# Review of a minibinder for a PqqD family protein

The starting design is an 80-residue minibinder with two helices joined by a long loop. Its target is a PqqD family protein, possibly a single domain of it, from unclassified Candidatus Omnitrophota. All structures and binding effects here are inferred by computation, not observed.

Target: MDNLSKVYKKSESIIEREIEGEMILIPMLSDTVDLEKGLFLTLNETAKEIWRRIDGKRKVLDIVEDLESIYEADKDDLMLDVVGLFEELIEREMVLEVGIERIETIYDGK

Starting design: SKLSKEELKEMMEEILKMKREIIKEQLANNYPAFKAPKRRRKGGEEEEESKLSKEEKNEKKLEIIMEEYRKVLYDLLLNQ

Binder helix 1 rests on target Leu39 and Phe40, while helix 2 covers target Ile15, Ile19, Ile24, Ile26 and Met28. The loop makes backbone hydrogen bonds with target Thr42, Asn44, Ile70 and Glu72, and salt bridges to nearby acids.

Each variant is compared with the parent sequence, the best design up to that point. Residues are the binder's unless attributed to the target.

## 1. P37Q/R39A/K42M

P37Q/R39A/K42M has a neutral predicted influence on binding, so the parent sequence stays. Gln37 trades a backbone hydrogen bond to target Thr46 for one to target Asp81, while Ala39 gives up the salt bridge to that aspartate. Met42 preserves the packing along target Ser69 to Glu72, suggesting that lysine's charge is dispensable here.

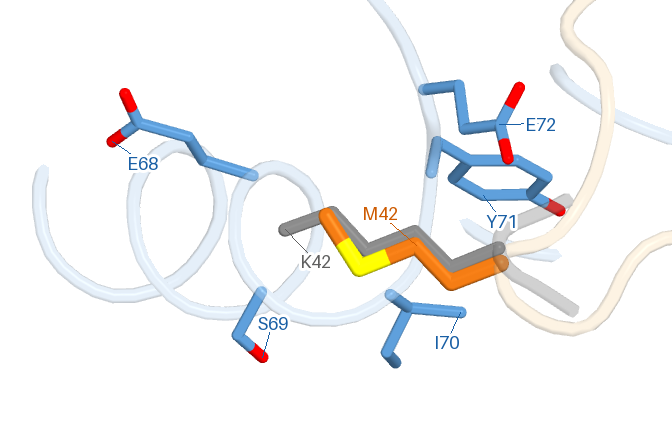
K42M beside target Glu68 to Glu72, with the old side chain gray, the new one orange and target residues blue. Only one of the repeated predictions is pictured each time, with dashes for its possible hydrogen bonds; a bond that most other predictions lack is treated as absent in the text.

## 2. I22K/K42R/Y69A

Predicted affinity following I22K/K42R/Y69A decreases sharply. The binder adopts a different pose, with Lys22 near the like-charged target Arg92 and Arg42 disengaged. Ala69 touches target Phe40 but loses the tyrosine's contacts with target Ile26 and Leu39, plausibly because a methyl group cannot fill that hydrophobic space.

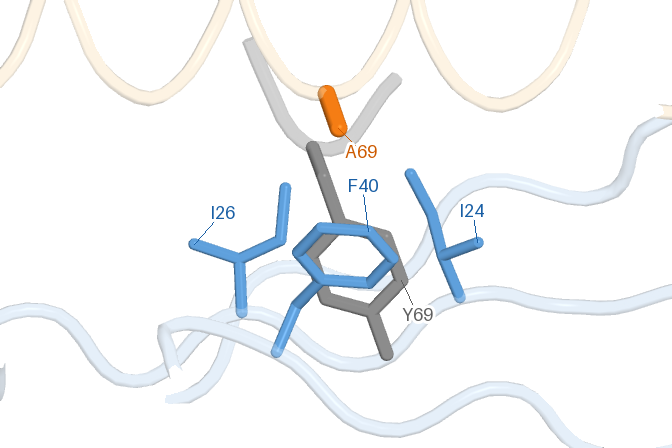
Y69A near target Ile24, Ile26 and Phe40, with the old binder overlaid on the new pose.

## 3. L27R/K42M/Y69H

Incorporating L27R/K42M/Y69H is expected to reduce affinity greatly. Arg27 abandons target Phe40, and His69 moves from target Ile26 and Leu39 to Met28. Since K42M is tolerated in variant 1, the likelier cause is putting polar side chains on these hydrophobic surfaces.

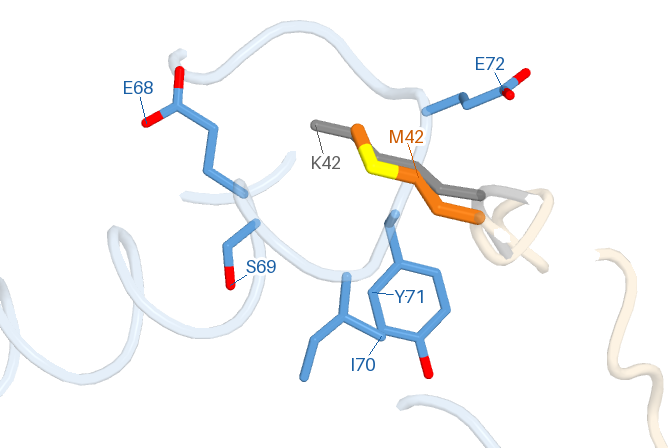
K42M alongside target Glu68 to Glu72.

## 4. A36Y/G43S/E68D

Against the parent sequence, A36Y/G43S/E68D likely loses on predicted binding. Tyr36 reaches target Gly84 and Leu85 but leaves Thr46, and neighboring Phe34 loses its backbone bond with target Asn44. The bulky ring may unsettle the loop. Ser43 makes no stable contact, and Asp68 retains the salt bridge to target Arg17.

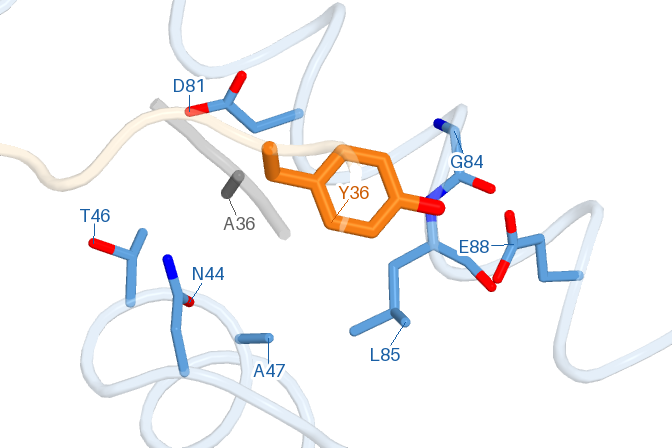
A36Y among target Asn44, Thr46, Asp81, Gly84 and Leu85.

## 5. I23L/K61E/E68R

I23L/K61E/E68R strongly disfavors binding in the prediction. No reliable pose emerges, so the new contacts are unknown. In the parent sequence, Ile23 lies on target Leu39 and Phe40, Lys61 pairs with target Glu22, and Glu68 with target Arg17. Reversing both charges could turn two attractions into repulsions.

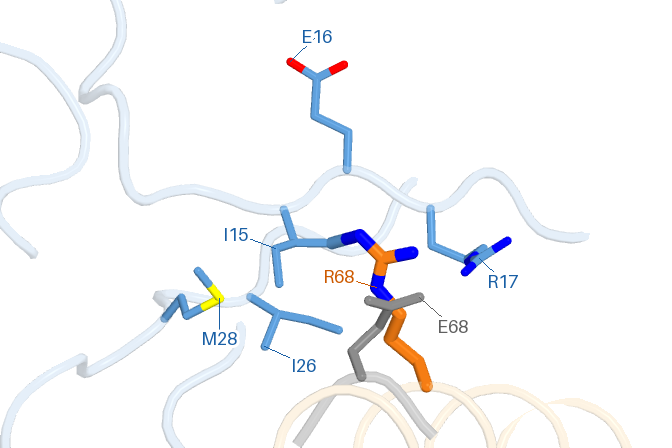
E68R near target Ile15, Arg17 and Ile26.

## 6. L27W/K42Q/S50N

With L27W/K42Q/S50N, modelled affinity falls steeply. Trp27 still meets target Phe40, but Gln26 loses that contact, and Ile23 and Tyr69 lose theirs with target Leu39, perhaps because the large indole displaces the helices. Asn50 drops the hydrogen bond to target Glu20, while Gln42 keeps its backbone bond with target Ile70.

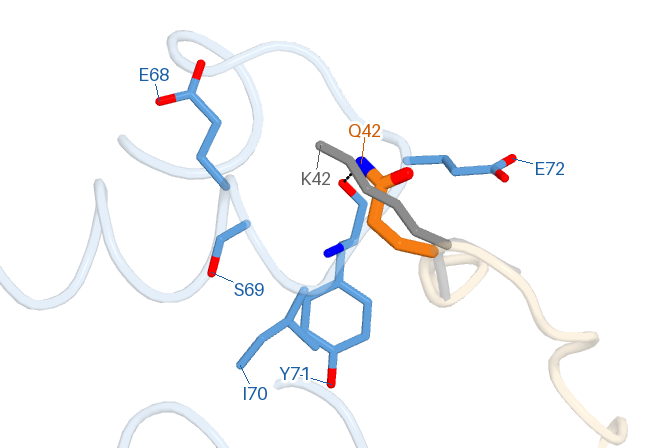
K42Q beside target Glu68 to Glu72.

## 7. P32Y/A36P/V72M

Incorporating P32Y/A36P/V72M is predicted to boost affinity, and this variant becomes the parent sequence. Tyr32 adds packing and a hydrogen bond at target Gly38. Pro36 extends its packing to target Asn44 and Ala47 and may stiffen the loop. The longer Met72 reaches target Leu29 as well as Met28. Any of the three could contribute.

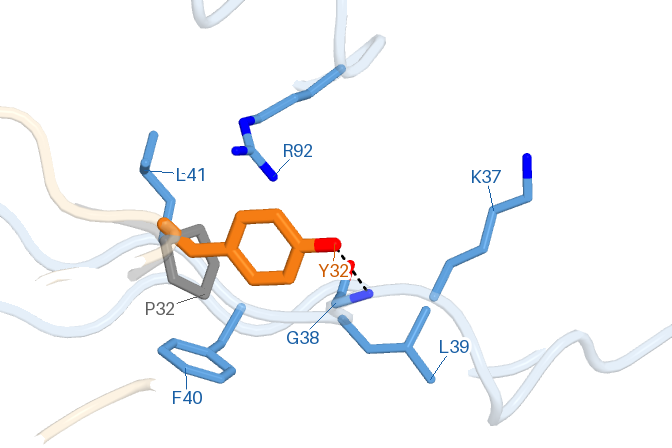
P32Y near target Gly38, Phe40 and Leu41.

## 8. K35S/R41E/K42I

K35S/R41E/K42I is predicted to bind less well than the new parent sequence. The pose shifts, and all three positions disengage: 35 from target Asn44, 41 from target Glu49 and Tyr71, and 42 from target Glu68 to Glu72. A glutamate replacing the salt-bridging Arg41 is probably unwelcome on this acidic surface.

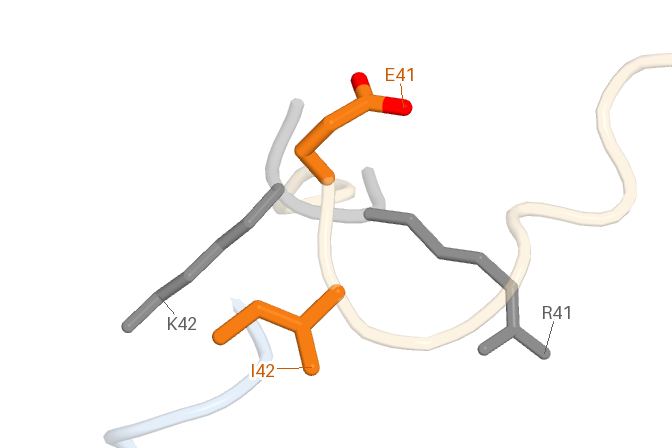
K42I and R41E, with the old binder overlaid on the new pose and no target residue near enough to show.

## 9. A33L/K35I/E47N

A33L/K35I/E47N in the loop is computed to disfavor binding. Leu33 only grazes the target, Ile35 still meets target Asn44, and Asn47 removes a like-charge approach to target Glu45. However, Tyr32 loses its packing and its backbone bond with target Thr42, suggesting that the branched neighbors disturb this stretch.

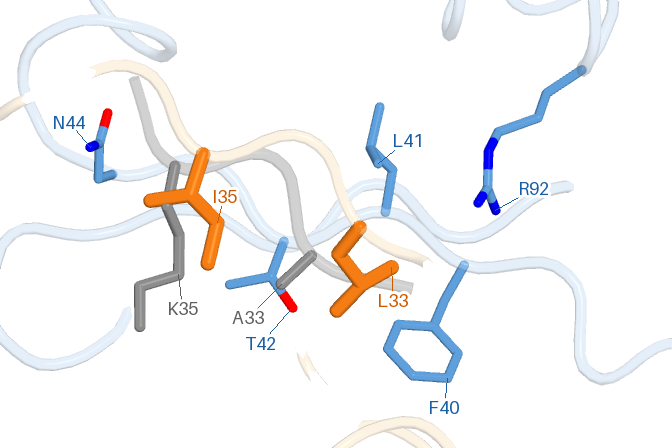
A33L and K35I near target Phe40, Leu41, Thr42 and Asn44.

## 10. R39E/L52N/K61Y

Predicted affinity after R39E/L52N/K61Y drops by a wide margin. Glu39 forfeits the salt bridge to target Asp81, Asn52 leaves target Glu20, and Tyr61 reduces the salt bridge with target Glu22 to a hydrogen bond. Alanine at 39 is tolerated in variant 1, so any harm there may come from adding negative charge.

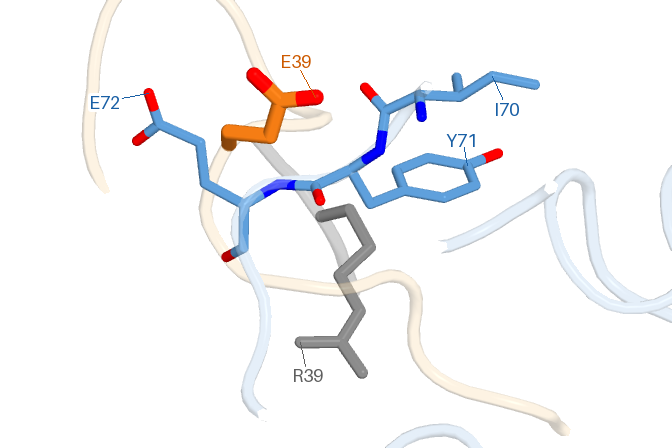
R39E near target Ile70, Tyr71 and Glu72, with the old binder overlaid on the new pose.

## 11. Y32W/I64Q/K71N

Incorporating Y32W/I64Q/K71N is expected to reduce affinity. Trp32 gains packing on target Arg92 but loses the hydrogen bond to target Gly38. Polar Gln64 no longer contacts target Ile24. These losses apparently outweigh any relief from removing Lys71's charge beside target Arg17.

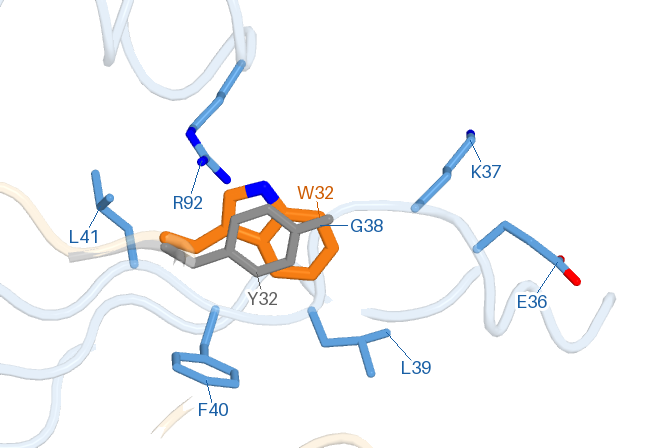
Y32W near target Gly38, Phe40 and Arg92.

## 12. Y32N/K35R/E47D

Against the parent sequence, Y32N/K35R/E47D likely wins on predicted binding, and it takes over that role. Asn32 leaves target Gly38 but hydrogen-bonds to target Arg92 and adds a bond to target Thr42. Arg35 gains a salt bridge with target Glu22, and the shorter Asp47 withdraws from target Glu45. Better polar matching is a plausible shared explanation.

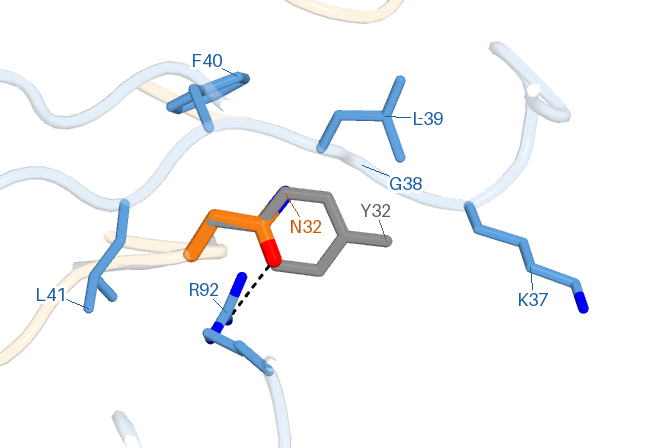
Y32N near target Gly38, Phe40 and Arg92.

## 13. A33S/R41K/E46A

A33S/R41K/E46A has a neutral modelled effect on binding and is not carried forward. Ser33 gains a hydrogen bond to target Thr42, while Lys41 loses the salt bridge with target Glu49 and lies on target Ile70 and Tyr71. Position 46 has no lasting contact before or after.

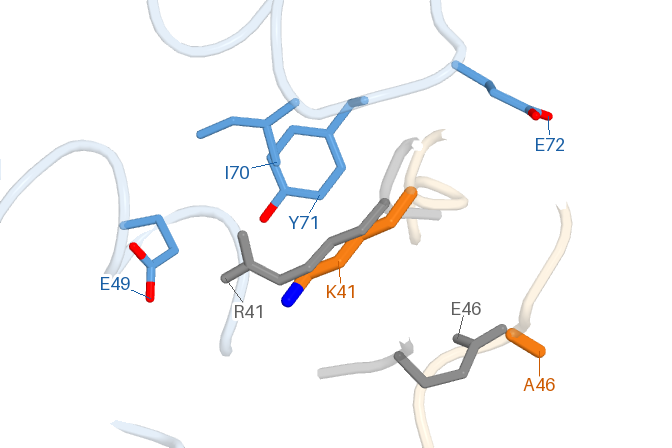
R41K and E46A with target Glu49, Ile70, Tyr71 and Glu72.

## 14. E21K/Y31E/R41K

Predicted affinity is maintained following E21K/Y31E/R41K, and the parent sequence stays. Position 21 remains out of contact, and 31 only brushes target Phe40. Lys41 again gives up target Glu49 for Ile70, so that salt bridge appears optional.

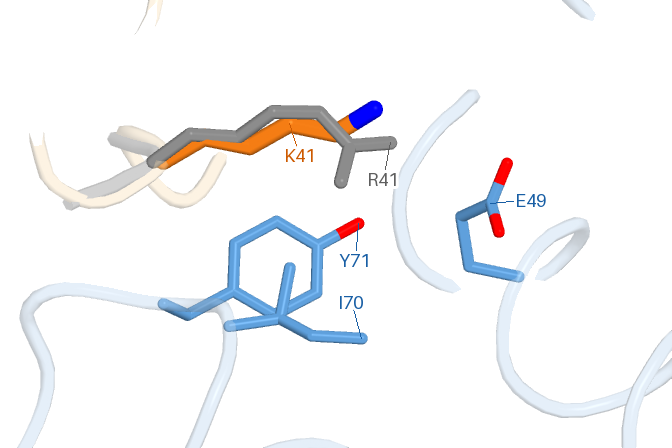
R41K with target Glu49, Ile70 and Tyr71.

## 15. I23P/R35S/K57L

Incorporating I23P/R35S/K57L is predicted to cut affinity severely. Pro23 loses target Phe40 and probably distorts helix 1. Ser35 and Leu57 each remove a salt bridge to target Glu22, which Leu57's new packing on target Ile19 seemingly cannot offset.

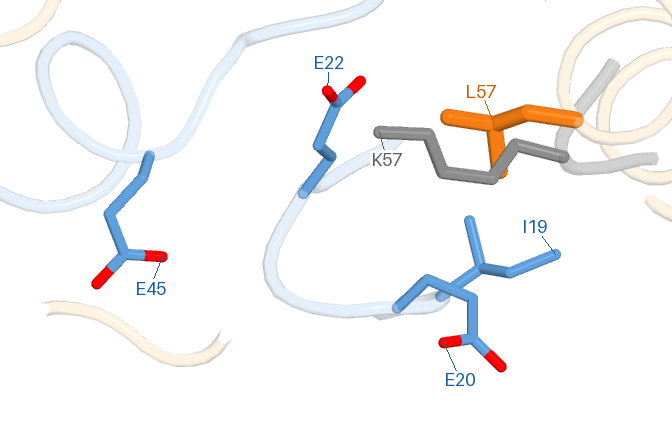
K57L near target Ile19, Glu20 and Glu22.

## 16. F34L/P36E/I64V

F34L/P36E/I64V likely loses to the parent sequence on modelled binding. Leu34 keeps its backbone bonds but trades target Gly84 for Leu41, Leu43 and Glu88. Glu36 brings negative charge beside target Asp81, and the smaller Val64 loses target Ile19. Repulsion and thinner helix packing may both matter.

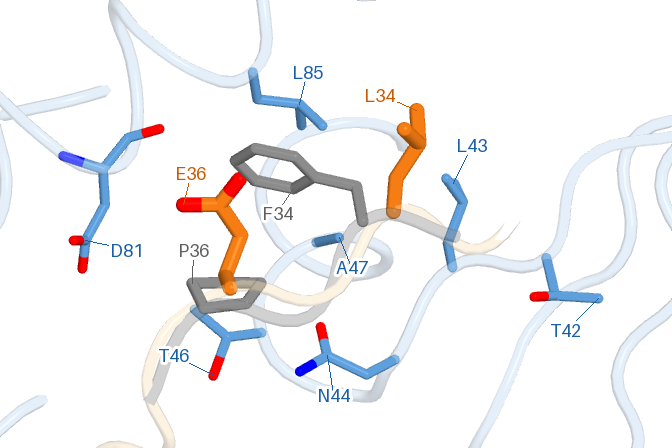
F34L and P36E near target Leu43, Asn44, Asp81 and Leu85.

## 17. A33L/P36I/M72Q

A33L/P36I/M72Q disfavors binding in the prediction. Leu33 gains contact with target Thr42, and Gln72 adds a hydrogen bond to target Leu29. But Ile36 stops packing on target Asn44, and Arg35 loses target Glu22, hinting that the loop sits less well.

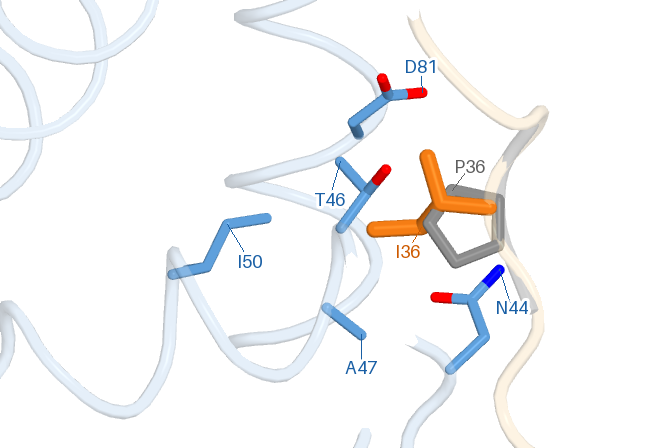
P36I among target Asn44, Thr46, Ala47 and Asp81.

## 18. K42L/K60R/M72F

Computed affinity holds steady with K42L/K60R/M72F, leaving the parent sequence in place. Leu42 preserves the packing along target Ser69 to Glu72, and Phe72 covers target Met28 and Leu29 as methionine does. Arg60 gains a salt bridge to target Glu20, possibly balanced by Lys57 losing its own to target Glu22.

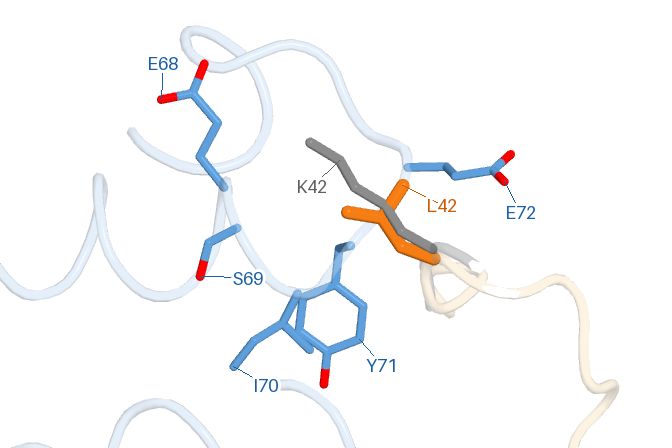
K42L beside target Glu68 to Glu72.

## 19. F34L/K61Q/E68D

Incorporating F34L/K61Q/E68D is expected to lower affinity. Leu34 again leaves target Gly84, and Gln61 loses target Ile19 and the salt bridge to target Glu22. Asp68 keeps the glutamate's contacts, so they do not explain any cost it carries.

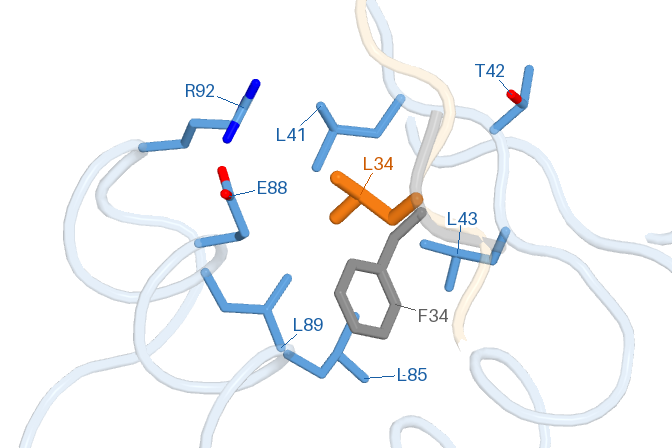
F34L near target Leu43, Leu85 and Glu88.

## What the target asks of a binder

The best design is variant 12, which carries P32N/K35R/A36P/E47D/V72M. It is predicted to bind far better than the start, with a confidently modelled interface.

Final design: SKLSKEELKEMMEEILKMKREIIKEQLANNYNAFRPPKRRRKGGEEDEESKLSKEEKNEKKLEIIMEEYRKMLYDLLLNQ

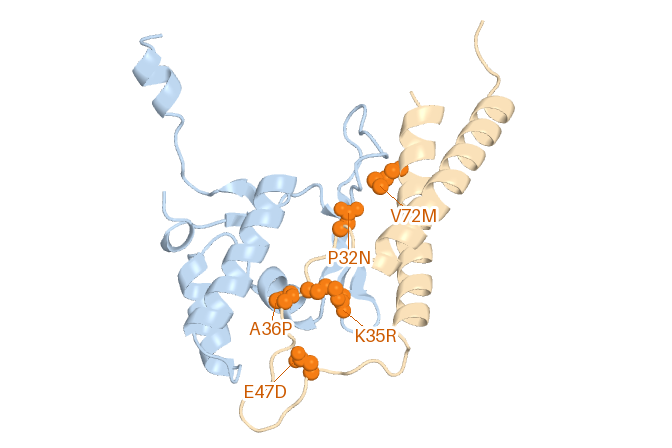
The final complex, with the target pale blue, the binder pale orange and side chains changed from the start as orange spheres.

Because swaps come in groups, preferences at single positions are inferences. The predictions favor a loop whose backbone pairs with target Thr42, Asn44, Ile70 and Glu72, with asparagine at 32, phenylalanine at 34 and proline at 36. Positions 41 and 42 are more forgiving: lysine can serve at 41, and methionine or leucine at 42.

On the helices, they favor hydrophobic cover: Ile23 and Leu27 on target Phe40, Ile64 on target Ile19 and Ile24, Tyr69 on target Ile26, and methionine or phenylalanine at 72 on target Met28 and Leu29. They also favor matched charges, with Arg35 and Lys61 facing target Glu22, and Glu68 facing target Arg17.

The predictions argue against acids at 36, 39, 41 or 61, leucine at 33 or 34, proline within helix 1, and smaller or more polar replacements for the helices' hydrophobic contacts.